# Exploring a minibinder for a MoaD/ThiS family protein

The target is a MoaD/ThiS family protein from Haloferacales.

Target sequence: MDVDVRCYGEVAAAVGEREVSLALDADATLGDVVAKLGVGERAFSGGLVVMVNGRHAGAEDGLEDGDTVALSQAPMRE

Starting binder sequence: SNASEELEEELADLNSPEFRIVMEFISDIFAQKKPIDVPSVTSFIVNHAENFSPLAKKKIIKKLRKLKKKGSGDKDPAVEAVEAALERMINQ

Predicted complex (target, then binder):
Amino acid sequence: MDVDVRCYGEVAAAVGEREVSLALDADATLGDVVAKLGVGERAFSGGLVVMVNGRHAGAEDGLEDGDTVALSQAPMRE
Amino acid sequence: SNASEELEEELADLNSPEFRIVMEFISDIFAQKKPIDVPSVTSFIVNHAENFSPLAKKKIIKKLRKLKKKGSGDKDPAVEAVEAALERMINQ
């Protein structure tokens, strides 16, 4: 399956790109995307926000062909 | 801490990484083909924009209204929710 990854803020800097297209196995998860981009062990301000098609999602969640994955730092709070 | 200092703070928001995140996310999410989860999209935008200056909040509202004019369909509820939240914050 093919997914589109949109990276924002500190995540974009870590990945080196704002948009990445990934070809994944049919049973791939969000955790596989995060690991493939090398951002799973990186600390981002406020933590890592992961969304699939604008829905908050976790590492064990599955993906479908044509999904858009958004990766961002969280909002900074005092 | 005068009018000049307040103007500098408003302009700094417009150049902030946080403002760029919000504007880029809005552009991407409203262009995607698949339906969105309205509560999640709304909270992402509002939570990042919460501490923005009134000027920055107004620019976000203007962008959303422009997207709604072009036809945002299933994303209209997210536009309306974000607009209402930001207008409330500006007027308080």

Every structure here, and every rise, fall or tie in binding, is a computed estimate rather than a measurement.

## Trial 1: aspartate 37 to histidine

The binder's Asp37 sits in a loop against the target's Arg55. If I can only afford variants predicted to improve binding, does histidine here qualify?

Result: It doesn't; predicted binding is flat.

His37 keeps the contact and adds a hydrogen bond to Arg55, perhaps just offsetting the lost negative charge. The starting design remains the parent sequence, the best so far, on which each trial builds.

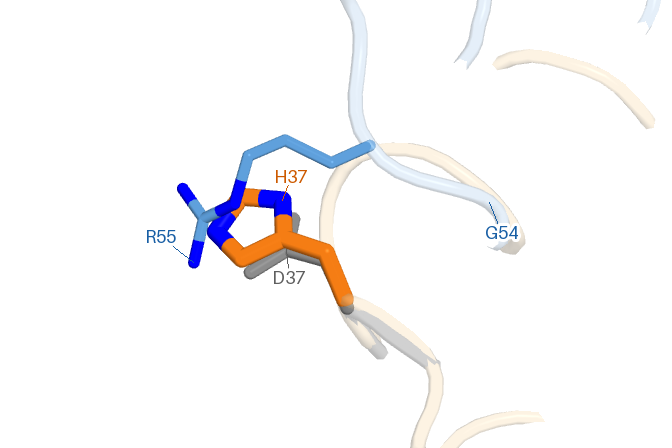
Aspartate 37 to histidine beside Gly54 and Arg55, with the old side chain gray, the new one orange and target residues blue. The close-ups each come from a single predicted structure, whose polar contacts are dashed; the text follows the consensus of the predictions, so the two can differ.

## Trial 2: histidine 48 to tryptophan

His48, in the binder's third helix, lies against the target's Ala74 and Pro75. True or false: the tryptophan variant and the parent sequence are predicted to bind about equally?

Result: False; the variant is predicted to bind better.

Trp48 keeps both contacts and also reaches the target's Gln73. Its larger ring probably covers more of this mostly nonpolar stretch. The change is carried forward.

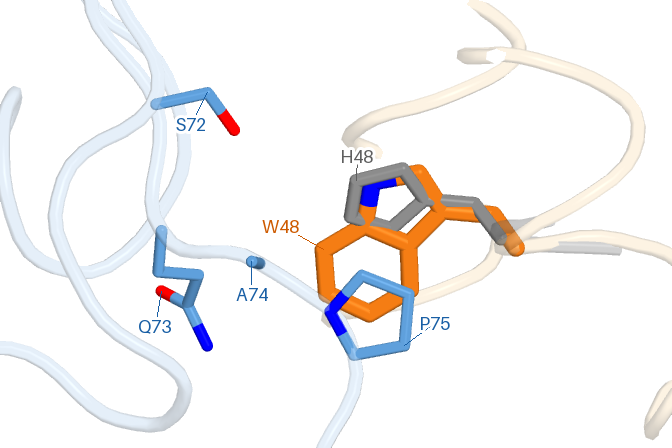
Histidine 48 to tryptophan, with the target's Ser72 through Pro75.

## Trial 3: aspartate 28 to phenylalanine, lysine 34 to tyrosine

Asp28, in the binder's second helix, forms salt bridges with the target's Arg6 and Arg18 and a hydrogen bond with Tyr8. The binder's loop residue Lys34 pairs with the target's Glu64 and Asp67 and hydrogen-bonds to the Asp65 backbone. I need predicted binding at least as good as the parent sequence's. Does this variant clear that bar?

Result: No, it is predicted to fall far short.

The variant cannot be placed reliably on the target. Neutral rings cannot replace either set of salt bridges, a likely cause, though the two losses cannot be separated.

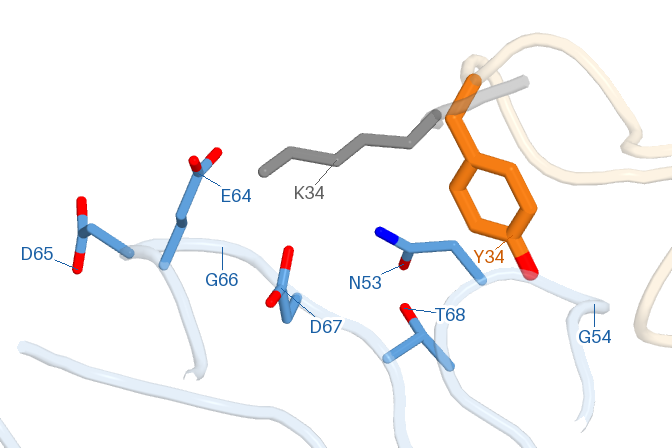
Lysine 34 to tyrosine, with target residues including Asn53, Glu64, Asp65 and Asp67.

## Trial 4: aspartate 28 to methionine, isoleucine 36 to histidine

The binder's Asp28 links the target's Arg6, Tyr8 and Arg18, while its loop residue Ile36 grazes the target's Asn53. Do methionine and histidine leave predicted binding unchanged?

Result: No, computed binding drops sharply.

Met28 touches the target's Arg6 and Thr68 without salt bridges, and His36 only brushes Asn53 and Gly54. The binder's Ile21, Glu24 and Phe25 each lose a contact, and its Arg20 ends up near the target's like-charged Arg18. Losing the acid plausibly unsettles the second helix, although His36 may contribute.

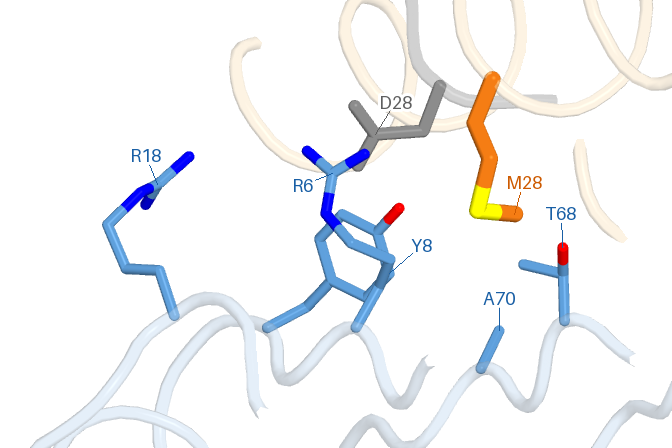
Aspartate 28 to methionine, near the target's Arg6, Tyr8, Arg18 and Thr68.

## Trial 5: isoleucine 21 to alanine, glutamate 50 to aspartate

Ile21, in the binder's second helix, nestles against the target's Tyr8, Gly9 and Gln73. Glu50, in its third helix, forms a salt bridge with the target's Arg77. Does shortening both earn a place on a budget reserved for predicted improvements?

Result: It doesn't; predicted binding goes down.

Ala21 hardly reaches Tyr8 and Gly9, and Asp50 loses the salt bridge despite keeping its charge. Both seem too short, and either could explain the decline.

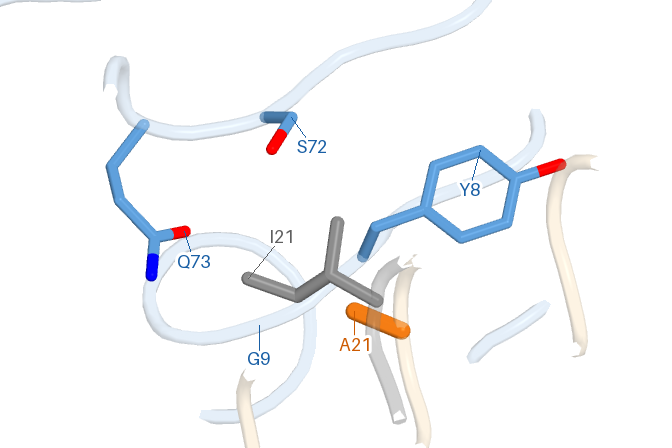
Isoleucine 21 to alanine, with the target's Tyr8, Gly9, Ser72 and Gln73.

## Trial 6: aspartate 28 to leucine

This time the binder's Asp28, partner to the target's Arg6, Tyr8 and Arg18, changes alone. Claim: the leucine variant and the parent sequence have about equal predicted binding. True or false?

Result: False; the variant is predicted to bind worse.

Like methionine, Leu28 rests against the target's Arg6 and Thr68, and the same neighboring contacts disappear. Replacing Asp28 is thus harmful by itself, probably because a hydrocarbon side chain offers neither charge for the arginines nor a hydrogen bond for the tyrosine.

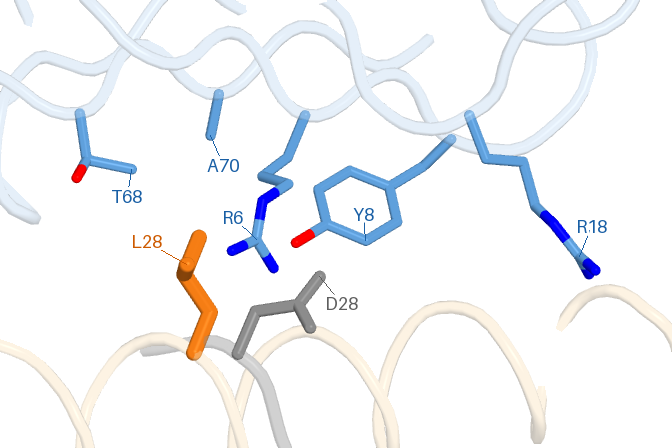
Aspartate 28 to leucine, near the target's Arg6, Tyr8, Arg18 and Thr68.

## Trial 7: proline 35 to tyrosine, asparagine 47 to leucine

The binder's loop residue Pro35 skims the target's Asn53, and Asn47, in its third helix, lightly touches the target's Pro75. Is this variant expected to at least match the parent sequence?

Result: No, predicted binding falls well below it.

No trustworthy bound arrangement emerges, which such light contacts do not explain. Proline restricts the backbone and may help shape the loop carrying Lys34, but neither change is tested alone.

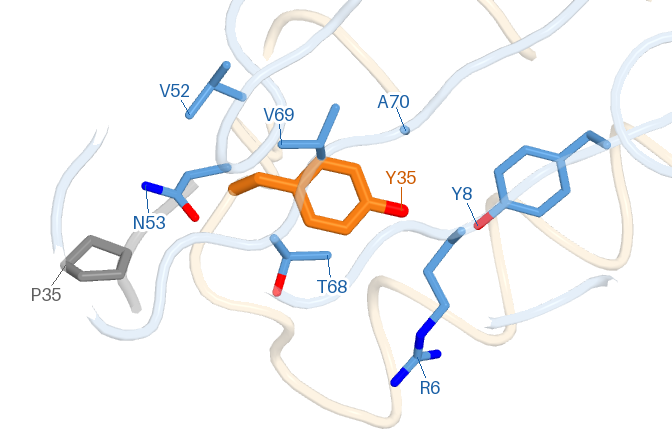
Proline 35 to tyrosine, laid onto the parent sequence's pose, near target residues including Asn53 and Thr68.

## Trial 8: aspartate 28 to isoleucine, serine 40 to threonine

The binder's Asp28 engages the target's Arg6, Tyr8 and Arg18, and Ser40, in its third helix, sits against the target's Arg55 and His56. Does predicted binding stay the same with isoleucine and threonine?

Result: No, it drops steeply in the prediction.

The variant's position on the target is uncertain. Losing the acid is again a likely factor, and both new residues branch close to the backbone, which helices tend to disfavor.

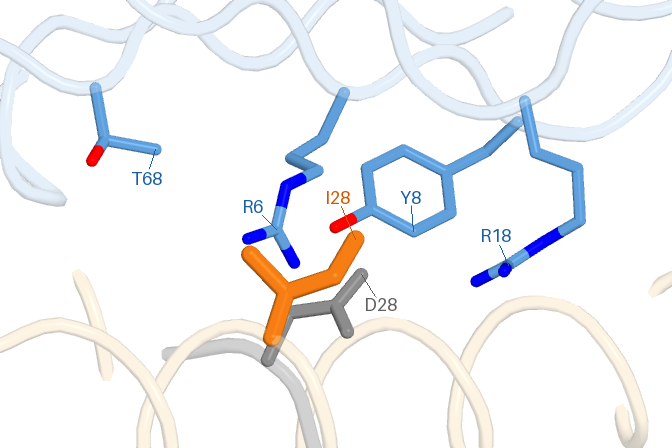
Aspartate 28 to isoleucine, overlaid on the parent sequence's pose, with the target's Arg6, Tyr8, Arg18 and Thr68.

## Trial 9: isoleucine 21 to threonine

The binder's Ile21 touches the target's Tyr8, Gly9 and Gln73. With funds only for predicted gains, does threonine qualify?

Result: It doesn't; modelled binding weakens.

Thr21 retains only Tyr8. Elsewhere the binder's Asp28 and Lys34 lose some packing, although its Ser43 gains a hydrogen bond to the target's His56. As with alanine, a smaller side chain seems to leave this patch underfilled.

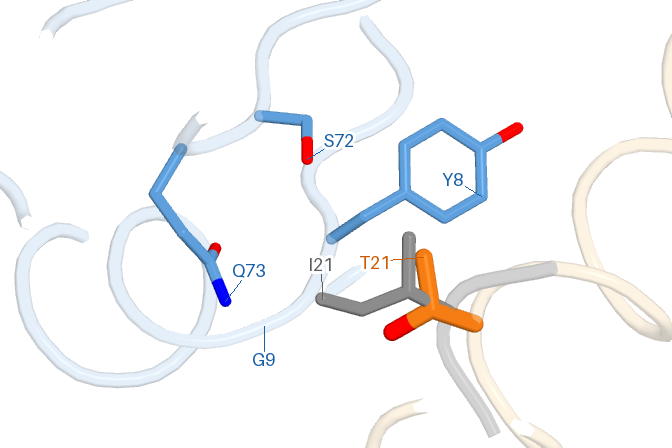
Isoleucine 21 to threonine, with the target's Tyr8, Gly9, Ser72 and Gln73.

## Trial 10: isoleucine 21 to threonine, asparagine 47 to tryptophan

The same change at the binder's Ile21, beside the target's Tyr8, Gly9 and Gln73, now accompanies one at Asn47, which grazes the target's Pro75. True or false: this variant and the parent sequence are predicted to bind about equally?

Result: False; the variant's computed binding is weaker.

Trp47 spreads across the target's Val49, Ala74 and Pro75, but Thr21 again reaches only Tyr8, and the binder's Ser40 loses the target's His56. The added packing apparently cannot make up for these losses.

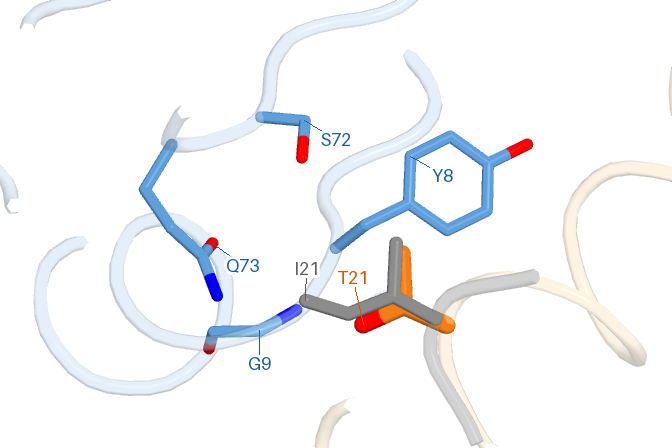
Isoleucine 21 to threonine in the double variant, with the target's Tyr8, Gly9, Ser72 and Gln73.

## Trial 11: phenylalanine 25 to tyrosine, glutamine 32 to arginine

Phe25, in the binder's second helix, contacts the target's Tyr8 and Met51. The binder's loop residue Gln32 brushes the target's Asn53, Gly54 and Thr68. I want predicted binding no worse than the parent sequence's. Does this pair deliver?

Result: No, it is predicted to fall short.

Tyr25 loses Met51, perhaps because its hydroxyl suits that greasy spot poorly. Arg32 hydrogen-bonds to Thr68 but brings positive charge near the target's Arg6, and the binder's Ser40 loses its packing. Either change could be responsible.

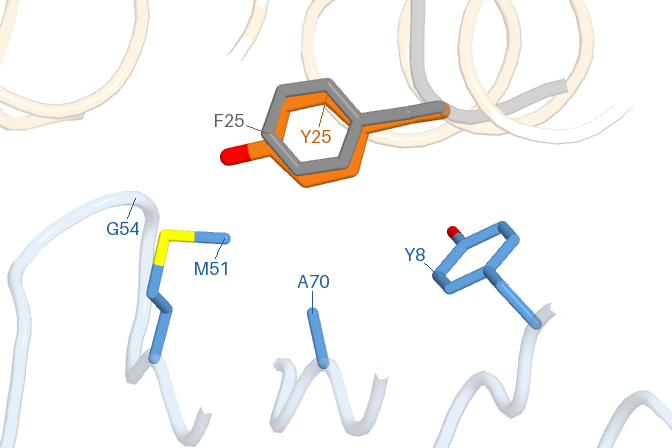
Phenylalanine 25 to tyrosine, with the target's Tyr8, Met51, Gly54 and Ala70.

## Trial 12: glutamine 32 to isoleucine, isoleucine 36 to valine

Both binder loop residues make only glancing contact: Gln32 with the target's Asn53, Gly54 and Thr68, and Ile36 with Asn53. Do these changes leave predicted binding where it was?

Result: No, predicted binding goes up.

Ile32 settles against Asn53 and Thr68, and Val36 also rests on Asn53. Compact nonpolar side chains may let the loop fit more snugly, though the credit belongs to the pair. Both join the parent sequence.

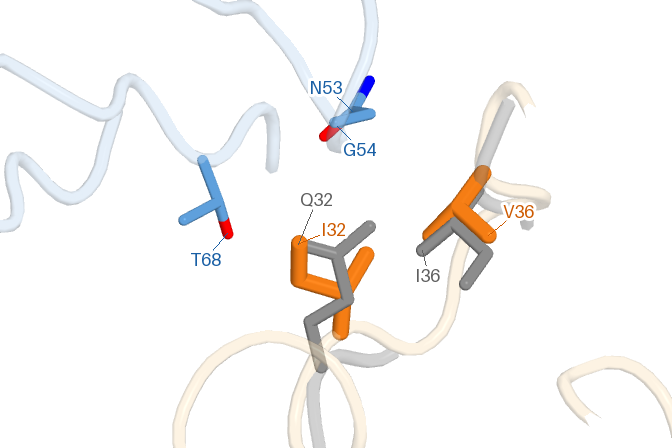
Glutamine 32 to isoleucine and isoleucine 36 to valine, with the target's Asn53, Gly54 and Thr68.

## Trial 13: phenylalanine 30 to leucine, glycine 71 to serine

Neither the binder's Phe30, in the second helix, nor its loop residue Gly71 consistently touches the target. If only predicted improvements are worth paying for, does this variant qualify?

Result: It doesn't; predicted binding falls a long way.

The new residues also stay off the target, while the binder's Asp37 gains a backbone hydrogen bond with the target's Asn53. Contacts do not explain the drop; the binder's own fold may be disturbed.

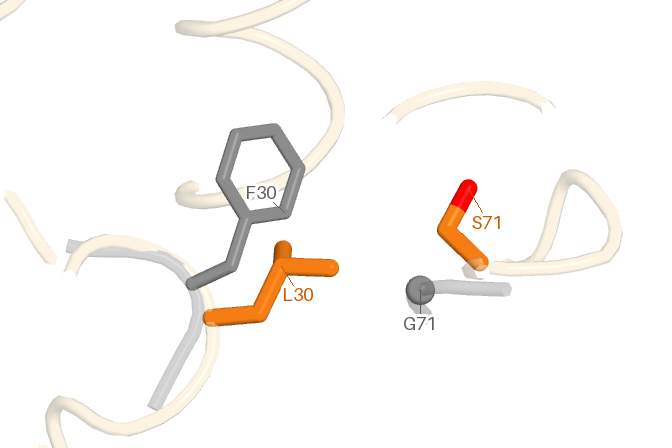
Phenylalanine 30 to leucine and glycine 71 to serine, with no target residue close enough to draw.

## Trial 14: serine 40 to aspartate, glutamate 87 to arginine

The binder's Ser40 lies against the target's Arg55 and His56 and hydrogen-bonds to the His56 backbone. Glu87, in the binder's fifth helix, has no lasting target contact. Claim: predicted binding is about the same for variant and parent sequence. True or false?

Result: False; the variant is expected to bind better.

Asp40 keeps serine's contacts, and Arg87 stays clear of the target. The binder's Asp37 gains a backbone hydrogen bond with the target's Asn53, but that also happens in trial 13. Negative charge near Arg55 may help, though no salt bridge appears and neither change is isolated. Both are carried forward.

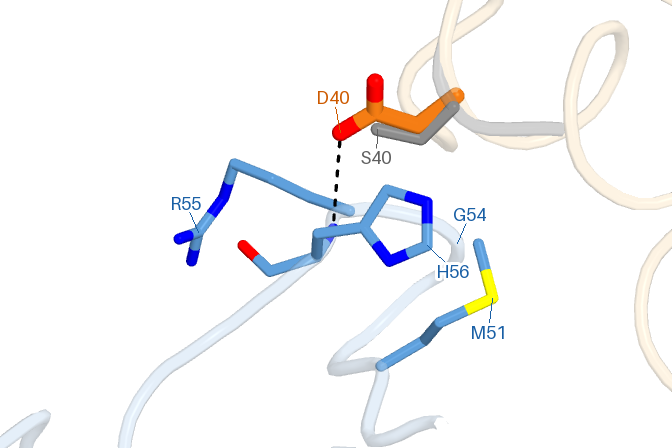
Serine 40 to aspartate, with the target's Met51, Gly54, Arg55 and His56.

## Trial 15: phenylalanine 25 to lysine, asparagine 51 to glycine

The binder's Phe25 leans on the target's Tyr8 and Met51, while Asn51, in its third helix, skims the target's Pro75. Does this variant meet the bar of matching the parent sequence's predicted binding?

Result: No, the prediction puts it far below.

No dependable binding position is found. Lysine would put a charge on a nonpolar patch, and glycine may loosen the helix; both could contribute.

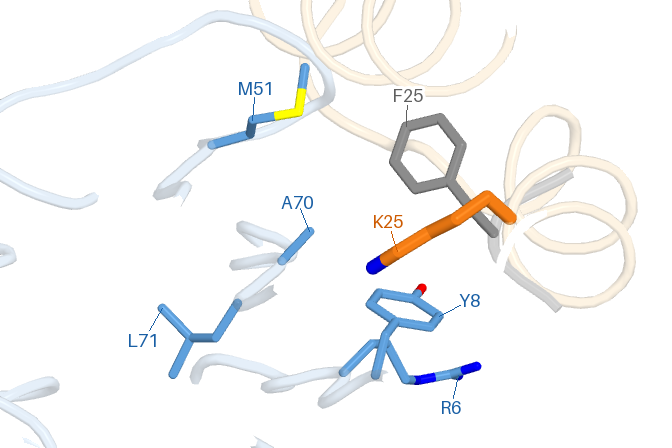
Phenylalanine 25 to lysine, laid onto the parent sequence's pose, with target residues including Tyr8 and Met51.

## Trial 16: glutamate 24 to proline, asparagine 47 to arginine

Glu24, in the binder's second helix, touches the target's Tyr8 and forms a salt bridge with Arg18. The binder's Asn47 brushes the target's Pro75 and Arg77. Is predicted binding unaffected by proline and arginine?

Result: No, predicted binding drops heavily.

Pro24 keeps only Tyr8, and Arg47 rests against Pro75. The lost salt bridge and proline's tendency to disrupt helices are plausible causes, although Arg47 may share the blame.

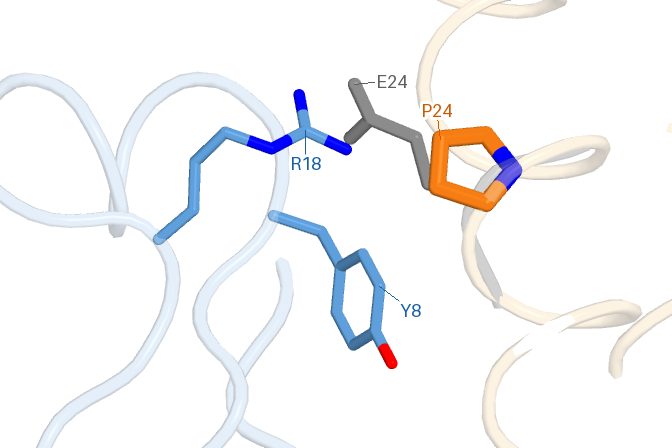
Glutamate 24 to proline, with the target's Tyr8 and Arg18.

## What this target wants from a binder

The best design comes from trial 14. It carries histidine 48 to tryptophan, glutamine 32 to isoleucine, isoleucine 36 to valine, serine 40 to aspartate and glutamate 87 to arginine. It is predicted to bind far better than the start, with a confidently modelled interface.

Final binder sequence: SNASEELEEELADLNSPEFRIVMEFISDIFAIKKPVDVPDVTSFIVNWAENFSPLAKKKIIKKLRKLKKKGSGDKDPAVEAVEAALRRMINQ

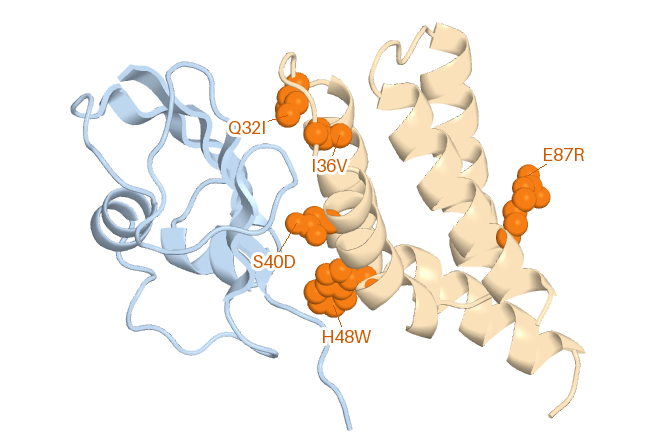
The final complex, with the target pale blue, the binder pale orange and side chains that differ from the start as orange spheres.

On the binder's second helix, the predictions favor acids at 24 and 28 facing the target's Arg18 and Arg6, with nonpolar Ile21 and Phe25 around the target's Tyr8 and Met51. In the binder's loop, they favor compact nonpolar residues at 32 and 36 beside the target's Asn53, and Lys34 facing Glu64 and Asp67.

On the third helix, they favor tryptophan at 48 over the target's Gln73 through Pro75. The best design also has Asp40 beside the target's Arg55 and His56, Glu50 reaching Arg77, and the untested Phe44 covering Val49, Met51 and Ser72.

The clearest things to avoid are a nonpolar replacement for the binder's Asp28 and a smaller, polar residue at 21. Paired changes also argue against polar groups at 25, positive charge at 32, proline or glycine within the helices, and assuming that residues off the interface are free to change.